The target is a MATH domain-containing protein from Araneidae.

Target sequence: MAYIDDQPLPVEIDGENCHEVEFNFTLLDYHDVETVGYTKEHKIKCRTLKTEWSVWLIFQKQDPDISCIINICRTDVKETTVTASFGLTIHNPVNLEFKEIATFPETEVERNWNFKQTVRPVVPAGNAVLLDGGNLSVKFCLKVAGCH

Starting binder sequence: MKFESEEELEEIMEEIKEALKENGFEDVVEKLEAKYEKNKAKVSYKDGKEAALFPFNGNAALLFEDENGKLWVLVKLEGKAGFKLVEI

All the structures and outcomes described here are computed predictions about the binding interface, not measurements.

The first step is E87K, which reverses a charge on strand 6 of the binder, where E87 makes a backbone hydrogen bond to the target's K116. The edit is a predicted loss for binding, and the starting design stays. The variant cannot be placed reliably on the target, so its contacts are unknown. A backbone bond needs no particular side chain, but a new positive charge near K116 may be unwelcome.

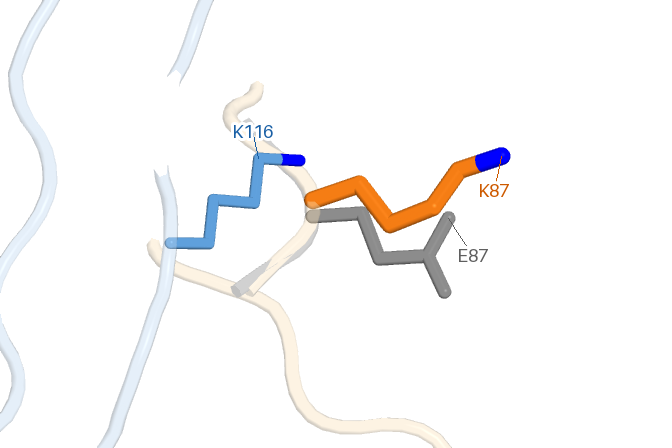
E87K near the target's K116, with the variant laid onto the earlier design's pose, the old side chain in gray, the new one in orange and the target in blue. In every panel, a dashed line is a polar contact in that particular model; the description keeps to bonds found in a majority of the models.

The next step pairs F56Y with E87D. On strand 3 of the binder, F56 rests against the target's G37, Y38, T39 and W56, while E87 has its backbone bond to K116. The result is likely a poorer binder than the best design so far, and neither edit is kept. No dependable bound arrangement emerges. An added hydroxyl could crowd position 56, but its effect cannot be separated from that of the shorter acid at 87.

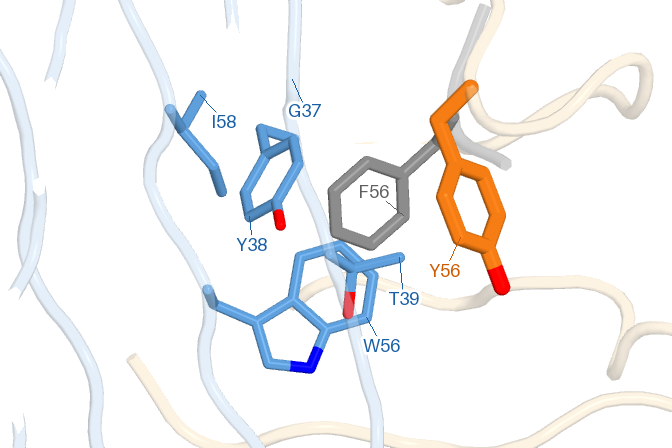
F56Y beside the target's G37, Y38, T39, W56 and I58.

F56V replaces the same phenylalanine, lying on the target's G37, Y38, T39 and W56, with a small branched side chain. With this edit, the modelled complex seems far more tightly bound, and F56V is carried forward. The valine still touches G37, T39 and W56. The binder's P55 and N57 both gain backbone-to-backbone hydrogen bonds with G37, and N57 meets the target's Q7, although E87 loses its bond to K116. Removing the ring probably lets the two backbones come close enough to pair. Valine's general preference for strands may also help.

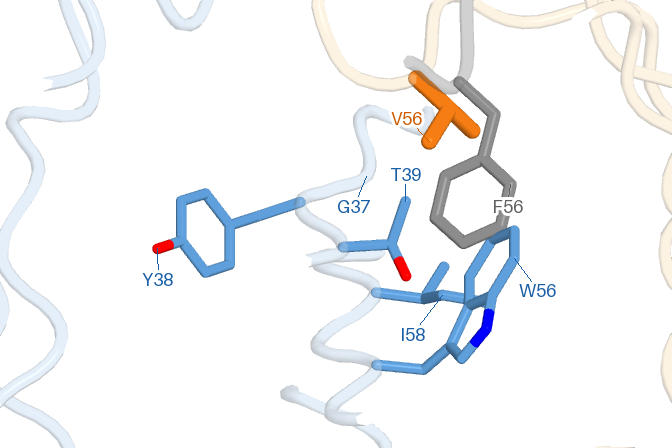
F56V with the target's G37, Y38, T39, W56 and I58.

N57Q lengthens the neighboring loop residue by one methylene group. The binder's N57 touches the target's Q7 and hydrogen bonds to the backbones of G37 and T39. The edit is predicted to leave the binder's hold tighter than in the best design so far, so it joins F56V. Q57 gives up the G37 bond but keeps the one to T39, adds a hydrogen bond to Q7 and lies against Y38. Nearby, the binder's A52 now touches the target's T35, and V56 reaches Y38. The longer amide seems better able to span the gap between the target's strand and the loop bearing Q7.

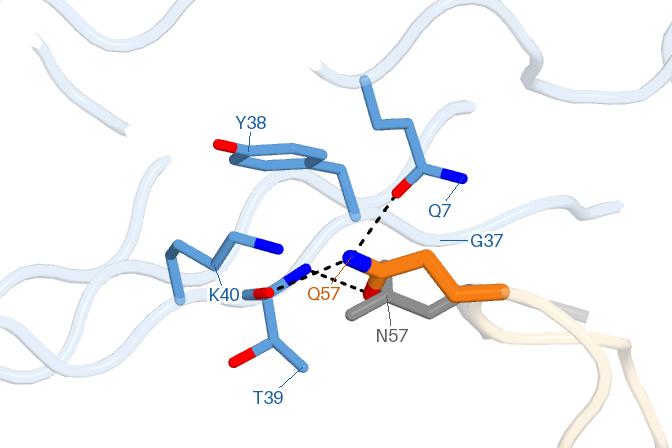
N57Q among the target's Q7, G37, Y38, T39 and K40.

E50K reverses the charge of a binder loop residue that hydrogen bonds to the target's Q60. Carrying this edit, the computed complex appears much less stable than the best design so far, and E50 stays. The variant's position on the target is too uncertain to read contacts from. Glutamate can accept a hydrogen bond from a glutamine amide, whereas the lysine side chain can only donate, so losing that acceptor is one plausible cause.

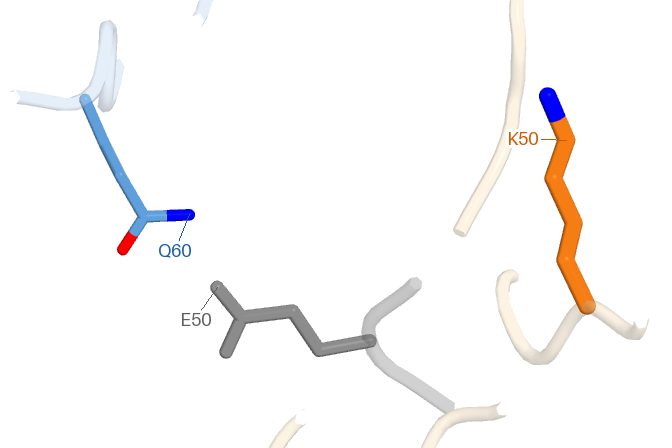
E50K near the target's Q60, with the variant laid onto the earlier design's pose.

Y45L and L71D come together in the next step. On the binder's strand 2, Y45 has no lasting contact with the target, and on strand 5, L71 only grazes the target's I69 and K116. Due to these edits, the predicted interaction is reinforced, and both are carried forward. L45 still makes no consistent contact, but D71 forms a salt bridge with K116. The binder's K40 also gains a salt bridge to the target's E34, and F54 reaches the target's W56. Giving a lysine an acidic partner in place of a little-used leucine is the likeliest explanation, though this step cannot divide the credit between the edits.

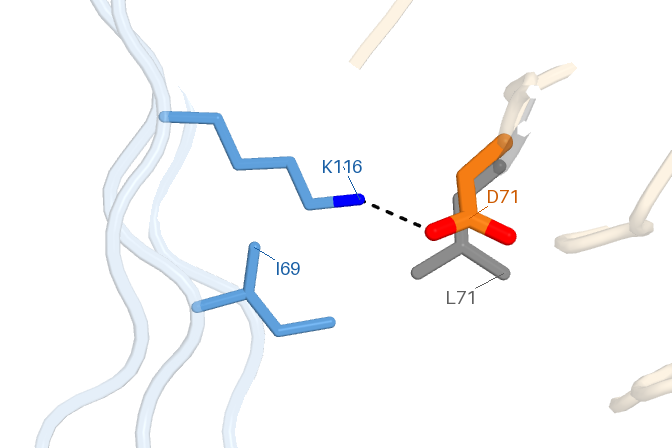
L71D beside the target's I69 and K116.

V56I and Q57D alter two adjacent binder residues. V56 sits against the target's G37, Y38, T39 and W56, while Q57 touches Y38 and bonds to Q7 and the T39 backbone. The pair is a computed loss for binding and is dropped. I56 touches the same four residues as valine, but D57 keeps only the bond to Q7. The binder's P55 loses its backbone bond to G37, and F54 comes away from the target's W56 and I58. The larger isoleucine may push the strands apart, the shorter aspartate may lack reach, or both may contribute.

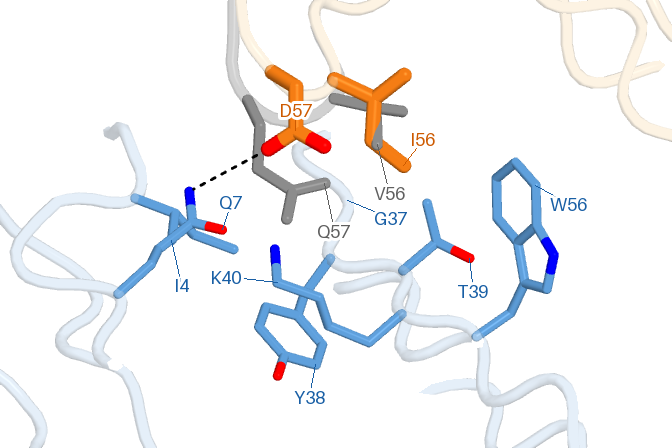
V56I and Q57D with the target's I4, Q7, G37, Y38, T39, K40 and W56.

A51V enlarges a residue on the binder's strand 3 that has no regular contact with the target. In the prediction, this binder is likely on par with the best design so far, which keeps its alanine. V51 finds no target partner either, and the contact between the binder's F54 and the target's W56 lapses without evident cost. Extra hydrophobic bulk presumably earns little where it does not meet the target.

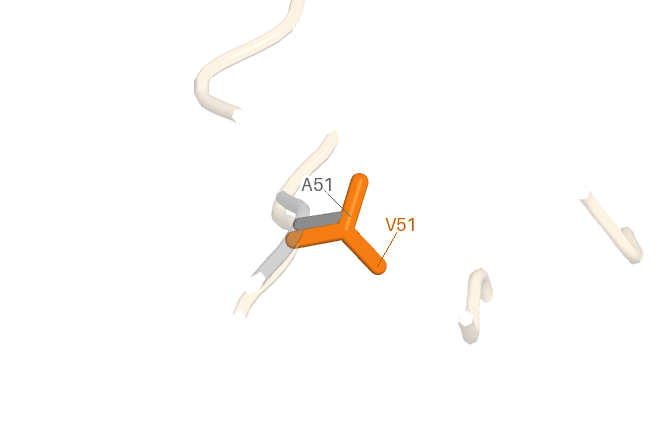
A51V, with no target residue close enough to be drawn.

V56F puts the original ring back where the binder's valine touches the target's G37, Y38, T39 and W56. With this edit, the modelled complex seems far more loosely bound, so valine stays. F56 touches only T39 and W56. The binder also loses the P55 backbone bond to G37, the Q57 bond to Q7 and the F54 contact with I58, and new contacts from its L63 to the target's I58 and Q60 do not compensate. This supports the idea that bulk at position 56 keeps the backbones from pairing.

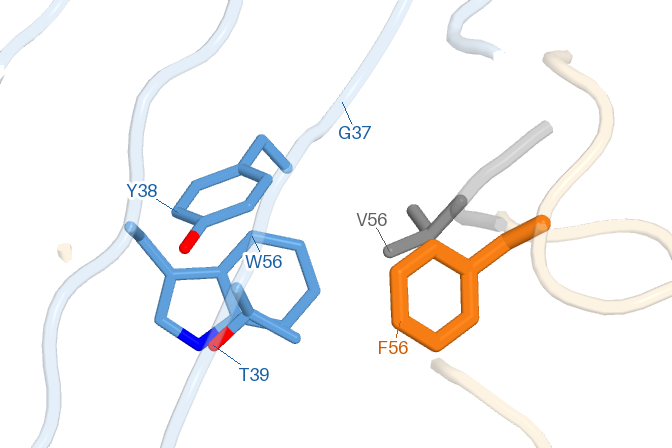
V56F against the target's G37, Y38, T39 and W56.

Q57N restores the starting residue at the binder's position 57, where glutamine lies on the target's Q7 and Y38 and bonds to Q7 and the T39 backbone. The edit leaves the predicted hold much looser than in the best design so far, and it is not kept. N57 recovers its backbone bond with G37 and retains the T39 bond, but no longer bonds to Q7 or touches Y38. The binder's I88 gains a backbone bond to K116, while its K40, A52 and F54 lose their contacts with the target's E34, T35 and G37, respectively. Both side chains end in an amide, so length is probably what matters.

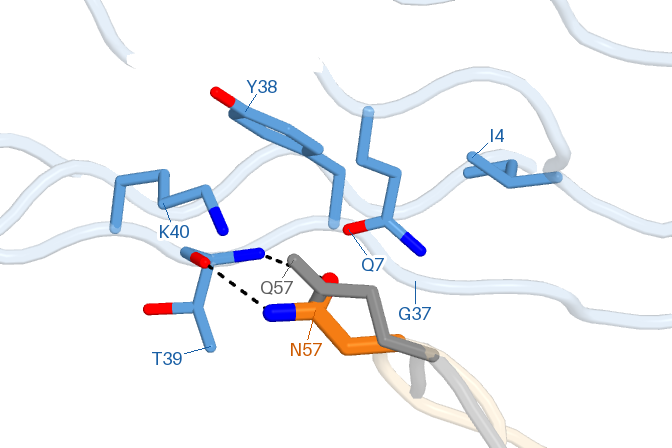
Q57N among the target's I4, Q7, G37, Y38, T39 and K40.

The next step combines V56S with K84E. The binder's V56 covers the target's G37, Y38, T39 and W56, and K84, on strand 6, forms a salt bridge with the target's E41. Carrying both edits, the predicted complex appears far less stable than the best design so far, and both are discarded. S56 hydrogen bonds to the G37 backbone and still touches W56, but leaves Y38 and T39, while E84 has no settled partner. The binder's K40 also parts from E34, and its V86 from W56. Reduced nonpolar packing and an acid facing E41 could each be costly, and their shares are unknown.

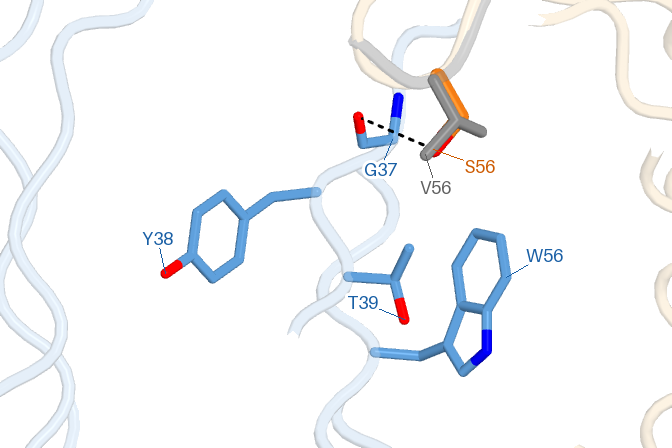
V56S with the target's G37, Y38, T39 and W56.

P55K replaces a proline on the binder's strand 3 that touches the target's V36 and pairs its backbone with G37. Due to this edit, the modelled interaction is undermined, and proline stays. K55 merely brushes V36 and G37. The binder's F54 loses I58, and Q57 leaves Q7 to bond with the target's D6. Proline restricts the backbone, so it may hold this stretch in a shape that suits the target and that a flexible lysine does not maintain.

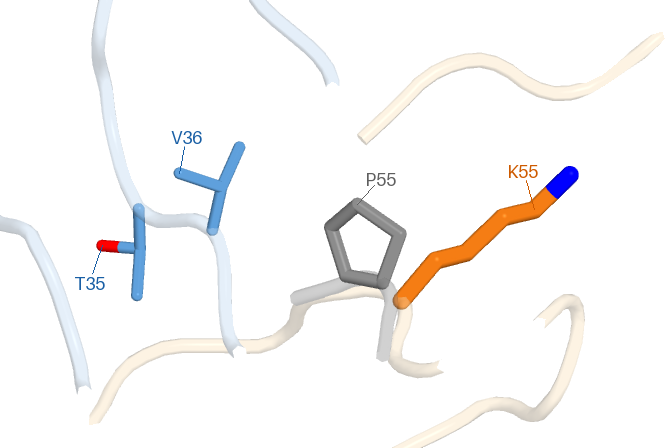
P55K beside the target's T35 and V36.

D71N removes the charge, while keeping nearly the same shape, from the binder aspartate that forms a salt bridge with the target's K116. The edit is an expected loss for binding, so D71 remains. The asparagine makes no persistent target contact. The binder's A52 and F54 lose T35 and W56, respectively, although I88 gains a backbone bond to K116. Because L45 is unchanged, this comparison suggests that the charge at 71 contributes in its own right. It leaves open whether Y45L does anything.

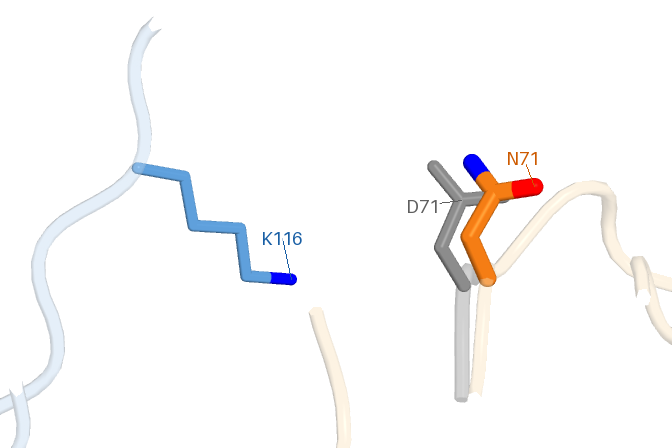
D71N near the target's K116.

F54N puts a small polar amide in place of a binder ring that spans the target's T35, V36, G37, W56 and I58. The prediction is of a much poorer binder than the best design so far, and F54 is retained. There is no trustworthy placement of the variant to inspect. Asparagine probably cannot cover this broad, largely nonpolar patch, where glycine's lack of a side chain leaves room for a flat ring.

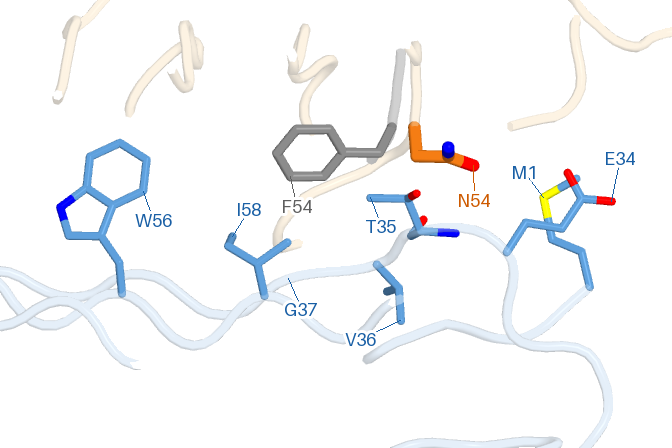
F54N with the target's M1, E34, T35, V36, G37, W56 and I58.

V73A and E87D shorten two binder side chains. V73, on strand 5, rests on the target's W56, while E87 by now only skims the target's N71 and N114. With these edits, the computed complex seems much more loosely bound, and neither is adopted. A73 no longer holds a contact with the target, and D87 makes a backbone hydrogen bond to the target's N71. The binder's I88 gains a backbone bond to K116, but its K40, E50 and A52 lose their links to E34, Q60 and T35. Thinner packing around the tryptophan is a reasonable suspect, though V73A is not tried alone and E87D may share the blame.

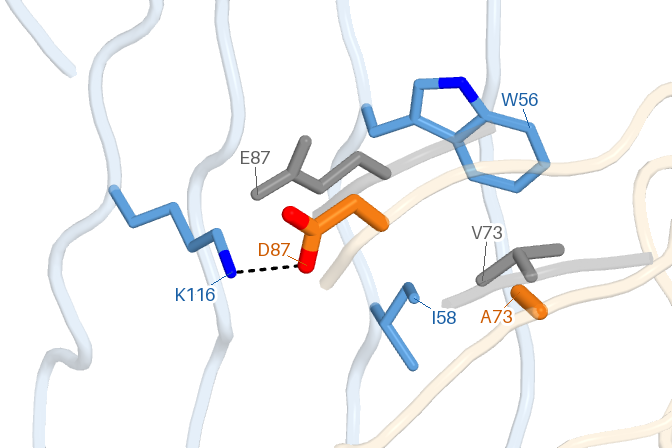
E87D and V73A with the target's W56, I58 and K116.

E87L swaps the binder's glutamate, in glancing contact with the target's N71 and N114, for a nonpolar side chain. The edit leaves the predicted hold about as it was, and the best design so far is unchanged. L87 touches the same two residues just as lightly. The negative charge therefore seems dispensable here, which suggests that the earlier E87K result had more to do with adding lysine than with removing glutamate, although that edit was made in a different design.

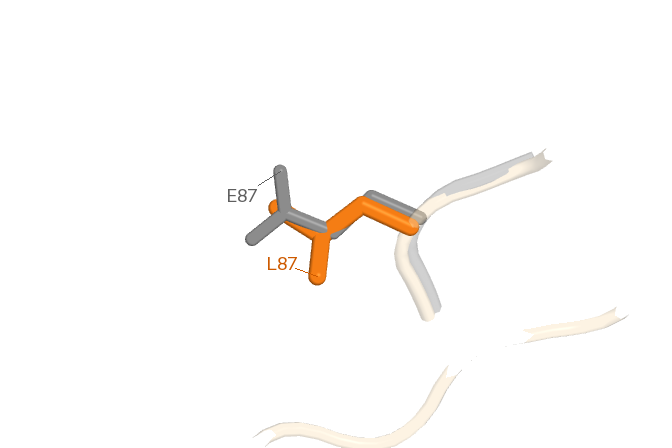
E87L, with no target residue near enough to be drawn.

The best design overall carries Y45L, F56V, N57Q and L71D. It is predicted to bind far better than the starting design, and its interface is modelled with confidence.

Final binder sequence: MKFESEEELEEIMEEIKEALKENGFEDVVEKLEAKYEKNKAKVSLKDGKEAALFPVQGNAALLFEDENGKDWVLVKLEGKAGFKLVEI

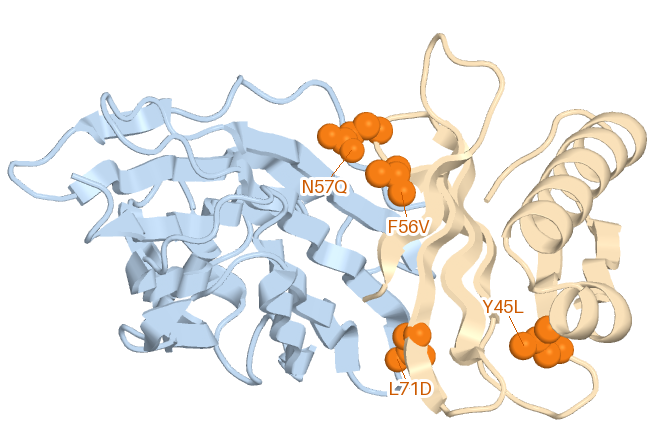
The whole final complex, with the target in pale blue, the binder in pale orange and the side chains that differ from the start as orange spheres.

Against this target, the predictions favor a binder whose residues 54 to 57 lie closely along the target strand from T35 to T39. Binder position 54 does best with a broad hydrophobic ring that also reaches W56 and I58, and position 55 with a proline whose backbone pairs with G37. Position 56 favors a compact nonpolar side chain, with valine the best of those tried. At 57, glutamine has the length to engage Q7, Y38 and the T39 backbone together.

Around that core, the favored design surrounds the target's W56 with the nonpolar V73, V75, V86 and I88, and rests A52 on T35. Its polar residues meet complementary partners: the binder's E50 accepts the target's Q60 as a hydrogen-bond partner, D71 pairs with K116, K84 with E41 and K40 with E34. Single edits support the acids at 50 and 71, whereas the case for the two lysines and the cluster around W56 rests on modelled contacts and, for K84 and V73, on paired edits.

The predictions argue against a bulky ring at binder position 56, a shorter side chain at 57, a small polar residue at 54, loss of the charge at 71, and lysine at 50, 55 or 87. Added hydrophobicity at 51 or 87, where the binder hardly meets the target, is tolerated but brings no predicted gain.